Designing an antibody Fv against the molybdopterin converting factor small subunit from Nocardia

Target sequence: MTVRFVLPPSWPTLVGADLSELSTQATTIGQALTWLVDQHPIFGERIFDGERLAPWTIVCLNNTHILDLDTPIPAGDHELQIIPALVGG

Starting Fv, with heavy (HC) and light (LC) chains each numbered sequentially: VH: EVQLVQSGAEVKKPGESLRISCKGSGYFDDWDNTEWVRQMPGKGLEWMGDIDEDDSETTYSPSFQGHVTISADKSISTAYLQWSSLKASDTAMYYCARGMGELRQGLHYWGQGTLVTVSS VL: DIVMTQTPLSLPVTPGEPASISCKSSQSLFDSELGLNLLTWYLQKPGQSPQLLIYWDYILESGVPDRFSGSGSGTDFTLKISRVEAEDVGVYYCQNSLEDTLTFGQGTKLEIK

Backbone model:
Amino acid sequence: MTVRFVLPPSWPTLVGADLSELSTQATTIGQALTWLVDQHPIFGERIFDGERLAPWTIVCLNNTHILDLDTPIPAGDHELQIIPALVGG
Amino acid sequence: EVQLVQSGAEVKKPGESLRISCKGSGYFDDWDNTEWVRQMPGKGLEWMGDIDEDDSETTYSPSFQGHVTISADKSISTAYLQWSSLKASDTAMYYCARGMGELRQGLHYWGQGTLVTVSS
Amino acid sequence: DIVMTQTPLSLPVTPGEPASISCKSSQSLFDSELGLNLLTWYLQKPGQSPQLLIYWDYILESGVPDRFSGSGSGTDFTLKISRVEAEDVGVYYCQNSLEDTLTFGQGTKLEIK
Repeated sequence: MTVRFVLPPSWPTLVGADLSELSTQATTIGQALTWLVDQHPIFGERIFDGERLAPWTIVCLNNTHILDLDTPIPAGDHELQIIPALVGG
Repeated sequence: EVQLVQSGAEVKKPGESLRISCKGSGYFDDWDNTEWVRQMPGKGLEWMGDIDEDDSETTYSPSFQGHVTISADKSISTAYLQWSSLKASDTAMYYCARGMGELRQGLHYWGQGTLVTVSS
Repeated sequence: DIVMTQTPLSLPVTPGEPASISCKSSQSLFDSELGLNLLTWYLQKPGQSPQLLIYWDYILESGVPDRFSGSGSGTDFTLKISRVEAEDVGVYYCQNSLEDTLTFGQGTKLEIK
């Protein structure tokens, strides 16, 4: 199960790196997100609130909003989109 | 888990007053408004207005300005929709709804609706 | 206020076939700060409260089947169902989520013919 990350446009600036080709092998959403945070620990507080998905960040498998880290990733290639939930006025 | 529970159906006569309620439970972001939506029999959804329960700031659709009053009691997590003098044309289903904070994702949570029937 | 115009108003479909619903706004719903179109789709099944299906133009709410999709550009938005099923029957509404006045489209009634 190959998962390609689609990250908020501001995140590459935070780490000063090109993040357009980040991908990993994962069987659950939580596994994929843990891998991403292991690569870039600064994203941890944006993605996780303790052991759970942070309420200020939307995680989508392909175009479907995911609520649960234990959600299995099916066979094939997928996108994991991370969208900031904070909407400035 | 977030739930919105509305008061029961009402049968009224023209000229009577009425207040219906929408009680929320579960965790709410204090930045969310409670929205009121009318659906006349066989018709579509019409946004009526909203209230910020924290400061009681209200916004009304121009079509409903002066016709209804929206209020809230934060201490019991309840919003209200009120008429001082009902008309037969107020016969409709009324929904309360809320979004998720400042996400501008639309209305995730809906009450079950309150049917108001106004007839002589 | 932003006017939301849906077409068609009535959509009879055969089960297993695709369906497409158009929604046009009188002003762009694009938010440049977010880089997103702030357009929401709802389904109201017979006898039920409305339920949110799609937000920000293309993101499916959790639990919505992936046969639903949304797309759009500025003022023109489309909801598609790749293969209509019986439980998809109801009235579909688009809504402006850009402004504080949350205007709805007129609704599109999807029926099995």

All structures and outcomes here are model predictions, and none has been checked by experiment.

1. What happens when LC E61Q and S62T are made in CDR-L2 of the starting design? Prediction: The pair is predicted to impair binding. The edits remove a negative charge and add a methyl group, but the model cannot place the antibody reliably before or after, so contacts offer no explanation. The starting design is kept.

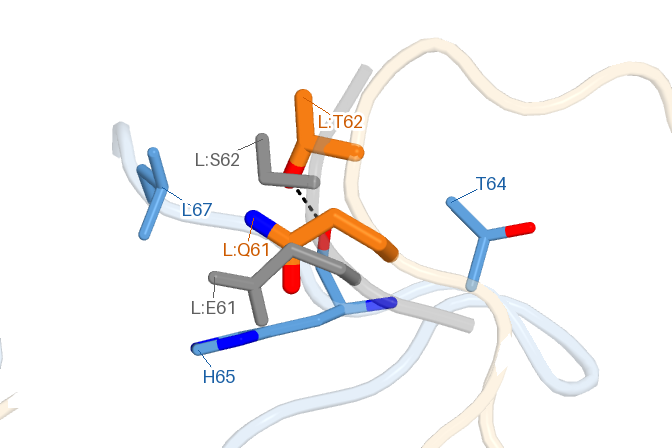
LC E61Q and S62T with target Thr64, His65 and Leu67; in the close-ups, old side chains are gray, new ones orange and target residues blue. Dashes in these pictures mark polar contacts in a single prediction; the text counts only contacts that most of the models share.

2. How does the design fare with LC E33I in CDR-L1 and L60A in CDR-L2? Prediction: It is a poorer predicted binder than the start. One position becomes hydrophobic and the other loses most of its side chain. The binding mode remains uncertain, leaving no basis for blaming either edit, and both are dropped.

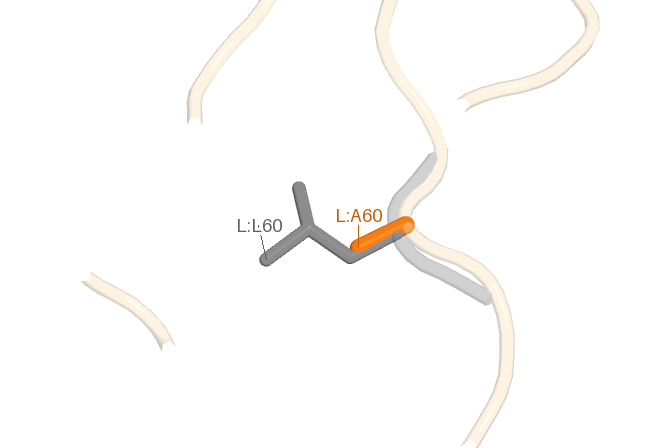
LC L60A, with the old binder laid onto the new pose and no target residue near enough to draw.

3. Suppose glutamine goes into both the framework and CDR-L2, as LC Y55Q and I59Q? Prediction: By the model, this design is less likely to bind. An aromatic ring and a branched hydrocarbon give way to polar amides, again without a dependable pose to interpret. The start is still the best design so far.

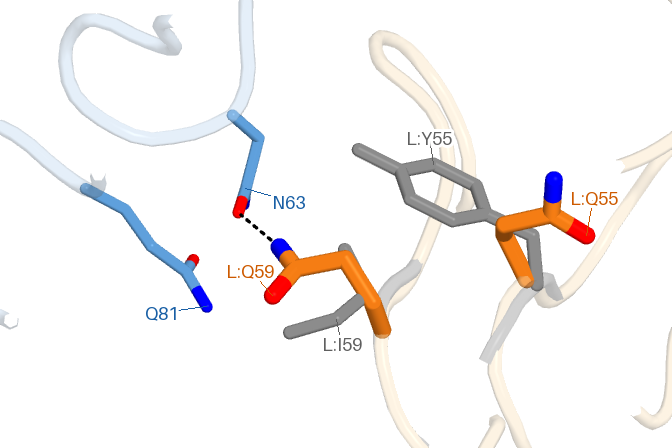
LC Y55Q and I59Q with target Asn63 and Gln81, the old binder laid onto the new pose.

4. What about HC L103A in CDR-H3 together with LC E61F? Prediction: These edits are predicted to improve binding. A credible pose now emerges, with HC Ala103 against target Ala85 and LC Phe61 grazing target Thr64, His65 and Leu67. A smaller side chain may let CDR-H3 approach, and a ring may suit the surface near Leu67 better than a charge, but the effects cannot be separated. Both edits are carried forward.

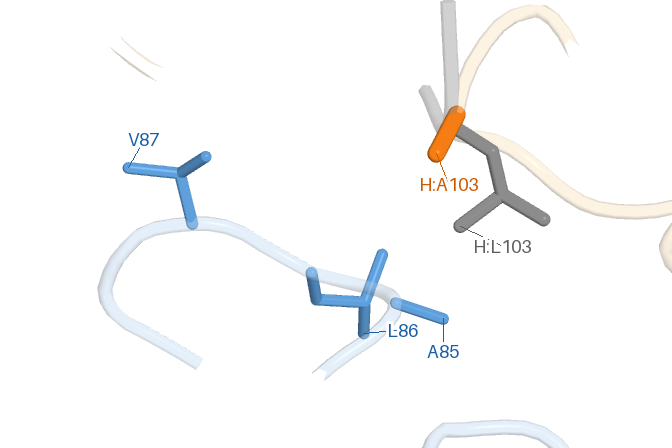
HC L103A with target Ala85, Leu86 and Val87.

5. Where do LC L34P in CDR-L1 and I59T in CDR-L2 lead? Prediction: The result is a poorer predicted binder than design 4. LC Leu34 rests on target Val87, and LC Ile59 on target Cys60 and His65; after the edits, the pose is uncertain again. Proline constrains the backbone and threonine offers less nonpolar surface, so either could be responsible. Neither is kept.

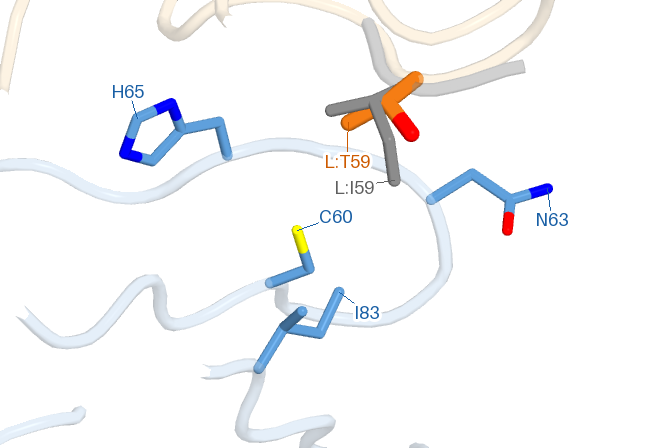
LC I59T with target Cys60, Asn63, His65 and Ile83.

6. What if HC A103L restores the original leucine while LC I59M is introduced? Prediction: The model makes this design far less likely to bind than design 4. The contacts of HC Ala103 with target Ala85, and of LC Ile59 with target Cys60 and His65, can no longer be traced because the placement becomes unreliable. Leucine may crowd the interface, or flexible methionine may fit less snugly than isoleucine. Design 4 stands.

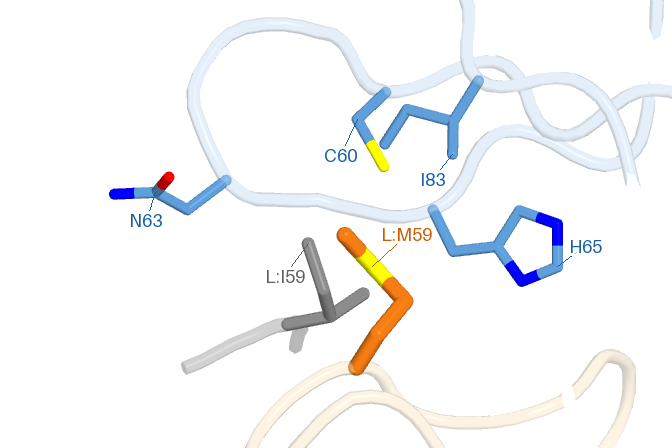
LC I59M with target Cys60, Asn63, His65 and Ile83.

7. How do HC E102G in CDR-H3 and LC Y58W in CDR-L2 change things? Prediction: Together they give a better predicted binder than design 4. LC Tyr58 lies against target Asn63, whereas the larger tryptophan also covers target Gln81 and Ile83 on a strand. HC Gly102 gives up the glutamate's contact with target Leu86, and HC Ala103 leaves target Ala85. Meanwhile, LC Leu34 gains target Leu86 and LC Tyr55 gains target Ile58. Broader nonpolar coverage is a plausible reason, though neither edit is tested alone. Both are retained.

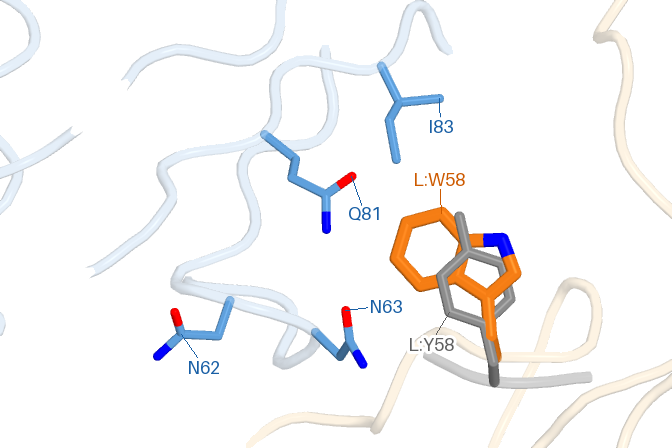
LC Y58W with target Asn62, Asn63, Gln81 and Ile83.

8. What does LC L60R in CDR-L2 do by itself? Prediction: It is predicted to improve binding over design 7. LC Leu60 already makes backbone-to-backbone hydrogen bonds with target Asn63 and His65 and leans on target Thr64. Arginine preserves these and adds hydrogen bonds to Thr64 and to the backbone of target Asn62. Its long side chain ends in hydrogen-bond donors, which probably suits this polar loop better than leucine's hydrocarbon. This becomes the best design so far.

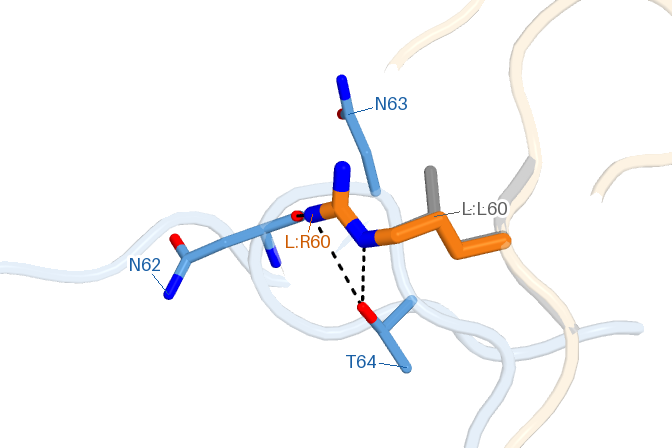
LC L60R with target Asn62, Asn63 and Thr64.

9. And if LC R60Y is combined with LC S62I? Prediction: Relative to design 8, the pair is predicted to impair binding severely. LC Arg60 bonds to the target loop from Asn62 to His65, and LC Ser62 sits against target Leu67. With the replacements, the model loses confidence in the whole pose. A rigid tyrosine may be unable to reproduce arginine's bonds, or isoleucine may be too bulky. Both edits are discarded.

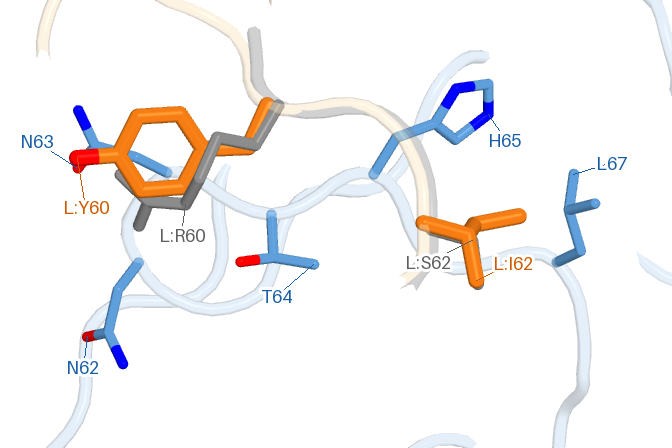
LC R60Y and S62I with target Asn62, Asn63, Thr64, His65 and Leu67.

10. What comes of HC M100L in CDR-H3, along with LC E33H and S62D? Prediction: This design is less likely to bind than design 8, by the model. HC Met100 reaches target Leu67, but leucine only brushes target His65. LC His33 loses the contact that glutamate makes with target Val87. LC Asp62 still meets Leu67, though it puts a charge beside a hydrophobic side chain. Any of these could contribute, and design 8 remains in place.

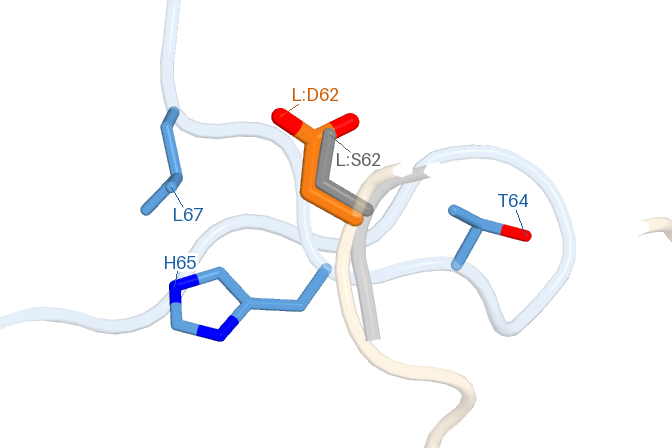
LC S62D with target Thr64, His65 and Leu67.

11. What is the effect of HC R104L and G106V in CDR-H3, with LC L36Q in CDR-L1? Prediction: The design is a much better predicted binder than design 8. HC Arg104 has no lasting contact with the target, while leucine settles against target Leu86 and Gly89 in the nonpolar C-terminal tail. HC Gly102 also gains a backbone-to-backbone hydrogen bond with Leu86. HC position 106 makes no stable contact either way, and LC position 36 still just skims target Ile83. The contacts point to HC Leu104, but the other edits could help indirectly by shaping the loops. All three are carried forward.

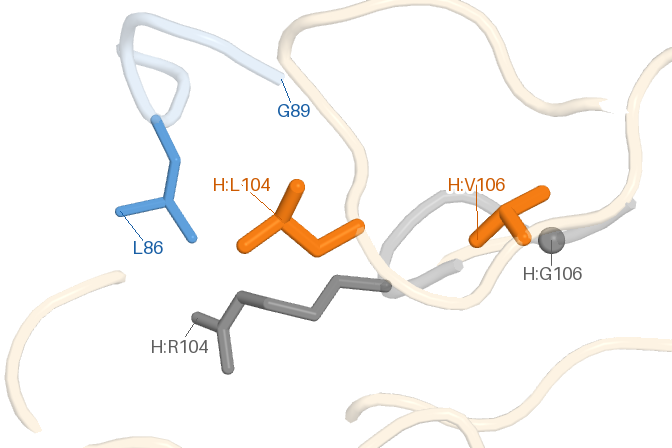
HC R104L and G106V with target Leu86 and Gly89.

12. What does HC M100P do on its own? Prediction: Proline here is predicted to impair binding compared with design 11. Methionine's contact with target Leu67 disappears. HC Gly102 also loses its hydrogen bond to target Leu86, and both HC Leu104 and LC Leu34 let go of that residue, while LC Glu33 and Leu34 pick up target Val87. The short, rigid proline appears both to miss Leu67 and to alter how the target's tail is held. Methionine stays.

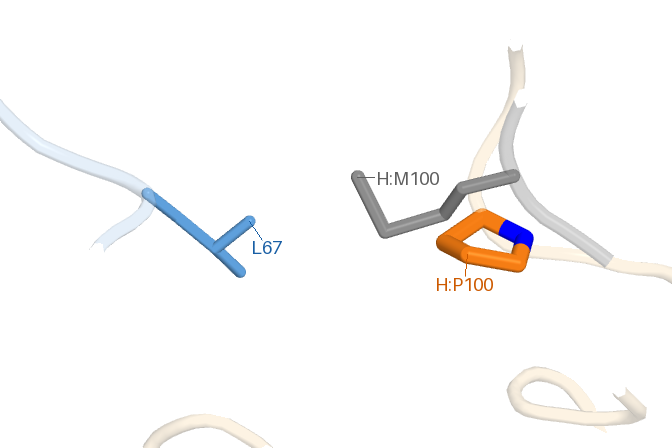
HC M100P with target Leu67.

13. Consider HC G101N and Y109P in CDR-H3, plus LC R60K: what follows? Prediction: By the model, the design is far less likely to bind than design 11. LC Lys60 keeps the backbone pairing with target Asn63 and His65 and the hydrogen bond to target Thr64. However, it loses the bond to target Asn62 and the close fit against Asn63 and Thr64. HC Asn101, like glycine, only grazes target Pro55. HC Pro109 lacks tyrosine's light touch on target Leu67, and HC Met100 loses Leu67 too. LC Trp56 shifts from target Ile83 and Ala85 to Leu86. The losses are too widespread to assign to one edit, and none of the edits is kept.

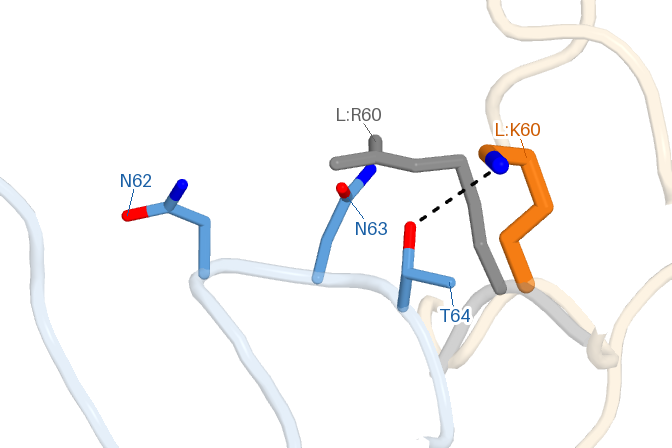
LC R60K with target Asn62, Asn63 and Thr64.

14. What happens with HC G101E alone? Prediction: Predicted binding is about the same as for design 11. Where glycine hardly reaches target Pro55, glutamate lies against both Pro55 and target Val87. HC Leu104 loses target Leu86, however, so the gain and loss may cancel. The edit is not adopted.

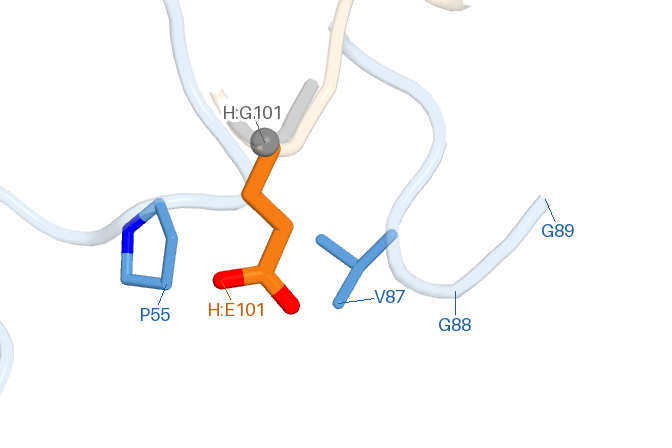
HC G101E with target Pro55, Val87, Gly88 and Gly89.

15. What if HC M100P and G101E are made together? Prediction: This is a far poorer predicted binder than design 11. HC Pro100 again misses target Leu67, and HC Glu101 now merely brushes target Gly88 and Gly89. LC Arg60 also loses its hydrogen bond to the backbone of target Asn62. The drop exceeds that with proline alone, suggesting that the loop tolerates proline less well without a flexible glycine next door. Both edits are dropped.

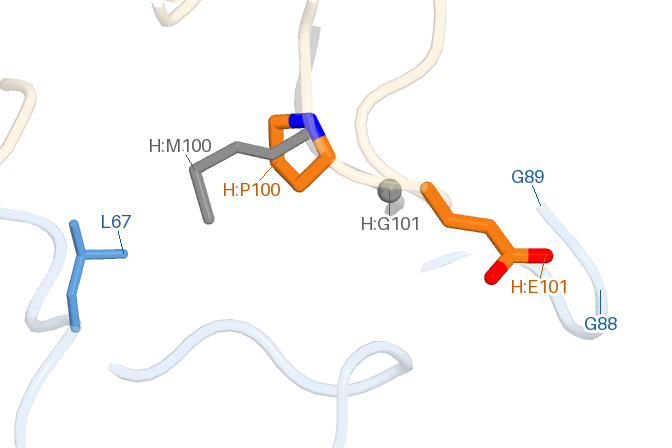
HC M100P and G101E with target Leu67, Gly88 and Gly89.

16. How does the design respond to HC G102I and L104P, with LC F61L? Prediction: The combination is predicted to impair binding relative to design 11. HC Ile102 meets target Ile58 and Ala85 but lacks glycine's backbone bond to target Leu86. HC Pro104 loses target Leu86 and Gly89. LC Leu61 only skims target Thr64, where phenylalanine rests on target Leu67, and HC Met100 also leaves Leu67. LC Trp58 gains target Cys60, but the new contacts apparently do not make up for the losses. These edits are not kept.

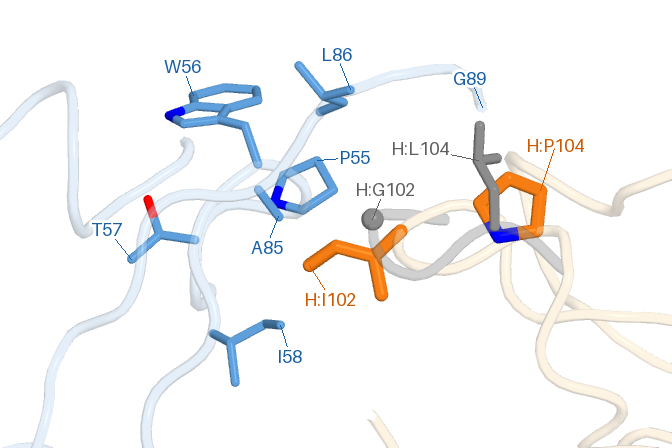
HC G102I and L104P with target residues including Ile58, Ala85, Leu86 and Gly89.

Design 11 is the best overall, a far better predicted binder than the start, with a confidently modelled interface. It carries HC E102G, L103A, R104L and G106V, and LC L36Q, Y58W, L60R and E61F.

Final sequence: VH: EVQLVQSGAEVKKPGESLRISCKGSGYFDDWDNTEWVRQMPGKGLEWMGDIDEDDSETTYSPSFQGHVTISADKSISTAYLQWSSLKASDTAMYYCARGMGGALQVLHYWGQGTLVTVSS VL: DIVMTQTPLSLPVTPGEPASISCKSSQSLFDSELGQNLLTWYLQKPGQSPQLLIYWDWIRFSGVPDRFSGSGSGTDFTLKISRVEAEDVGVYYCQNSLEDTLTFGQGTKLEIK

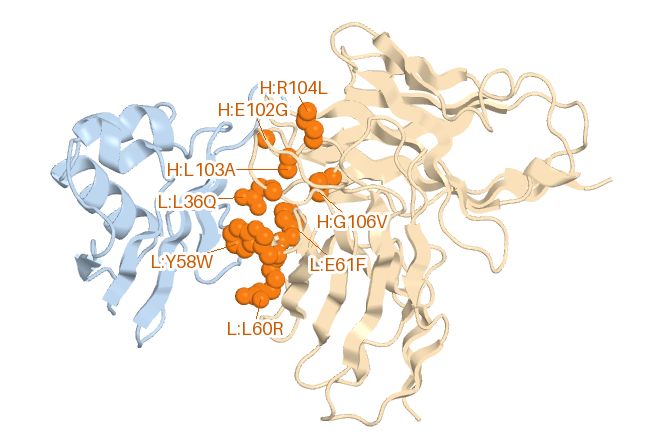
The final complex, with the target pale blue, the binder pale orange and side chains that differ from the start as orange spheres.

What does this target want from a binder? On its strands, the predictions favor aromatic and branched nonpolar side chains, supplied by CDR-L2 and the adjoining framework. LC Tyr55 lies on target Ile58 and hydrogen-bonds to target His65, LC Trp56 covers target Ile58, Ile83 and Ala85, LC Trp58 spans target Asn63, Gln81 and Ile83, and LC Ile59 meets target Cys60 and His65.

At the target's polar loop from Asn62 to His65, they favor backbone pairing plus arginine at LC position 60, the one gain traced to a single edit. Target Leu67 is covered by HC Met100, LC Phe61 and the small LC Ser62. For the target's tail, the favored arrangement has HC Gly102 bonding to the Leu86 backbone, a small HC Ala103, and leucines at HC position 104 and LC position 34.

The predictions argue against proline at HC position 100, especially beside Glu101. With less certainty, since other edits came along, they also disfavor replacing LC Ile59 or Arg60, changing LC Ser62, and putting proline at LC position 34 or HC positions 104 and 109. A new contact appears to be worth little if it costs the hold on target Leu67 or Leu86.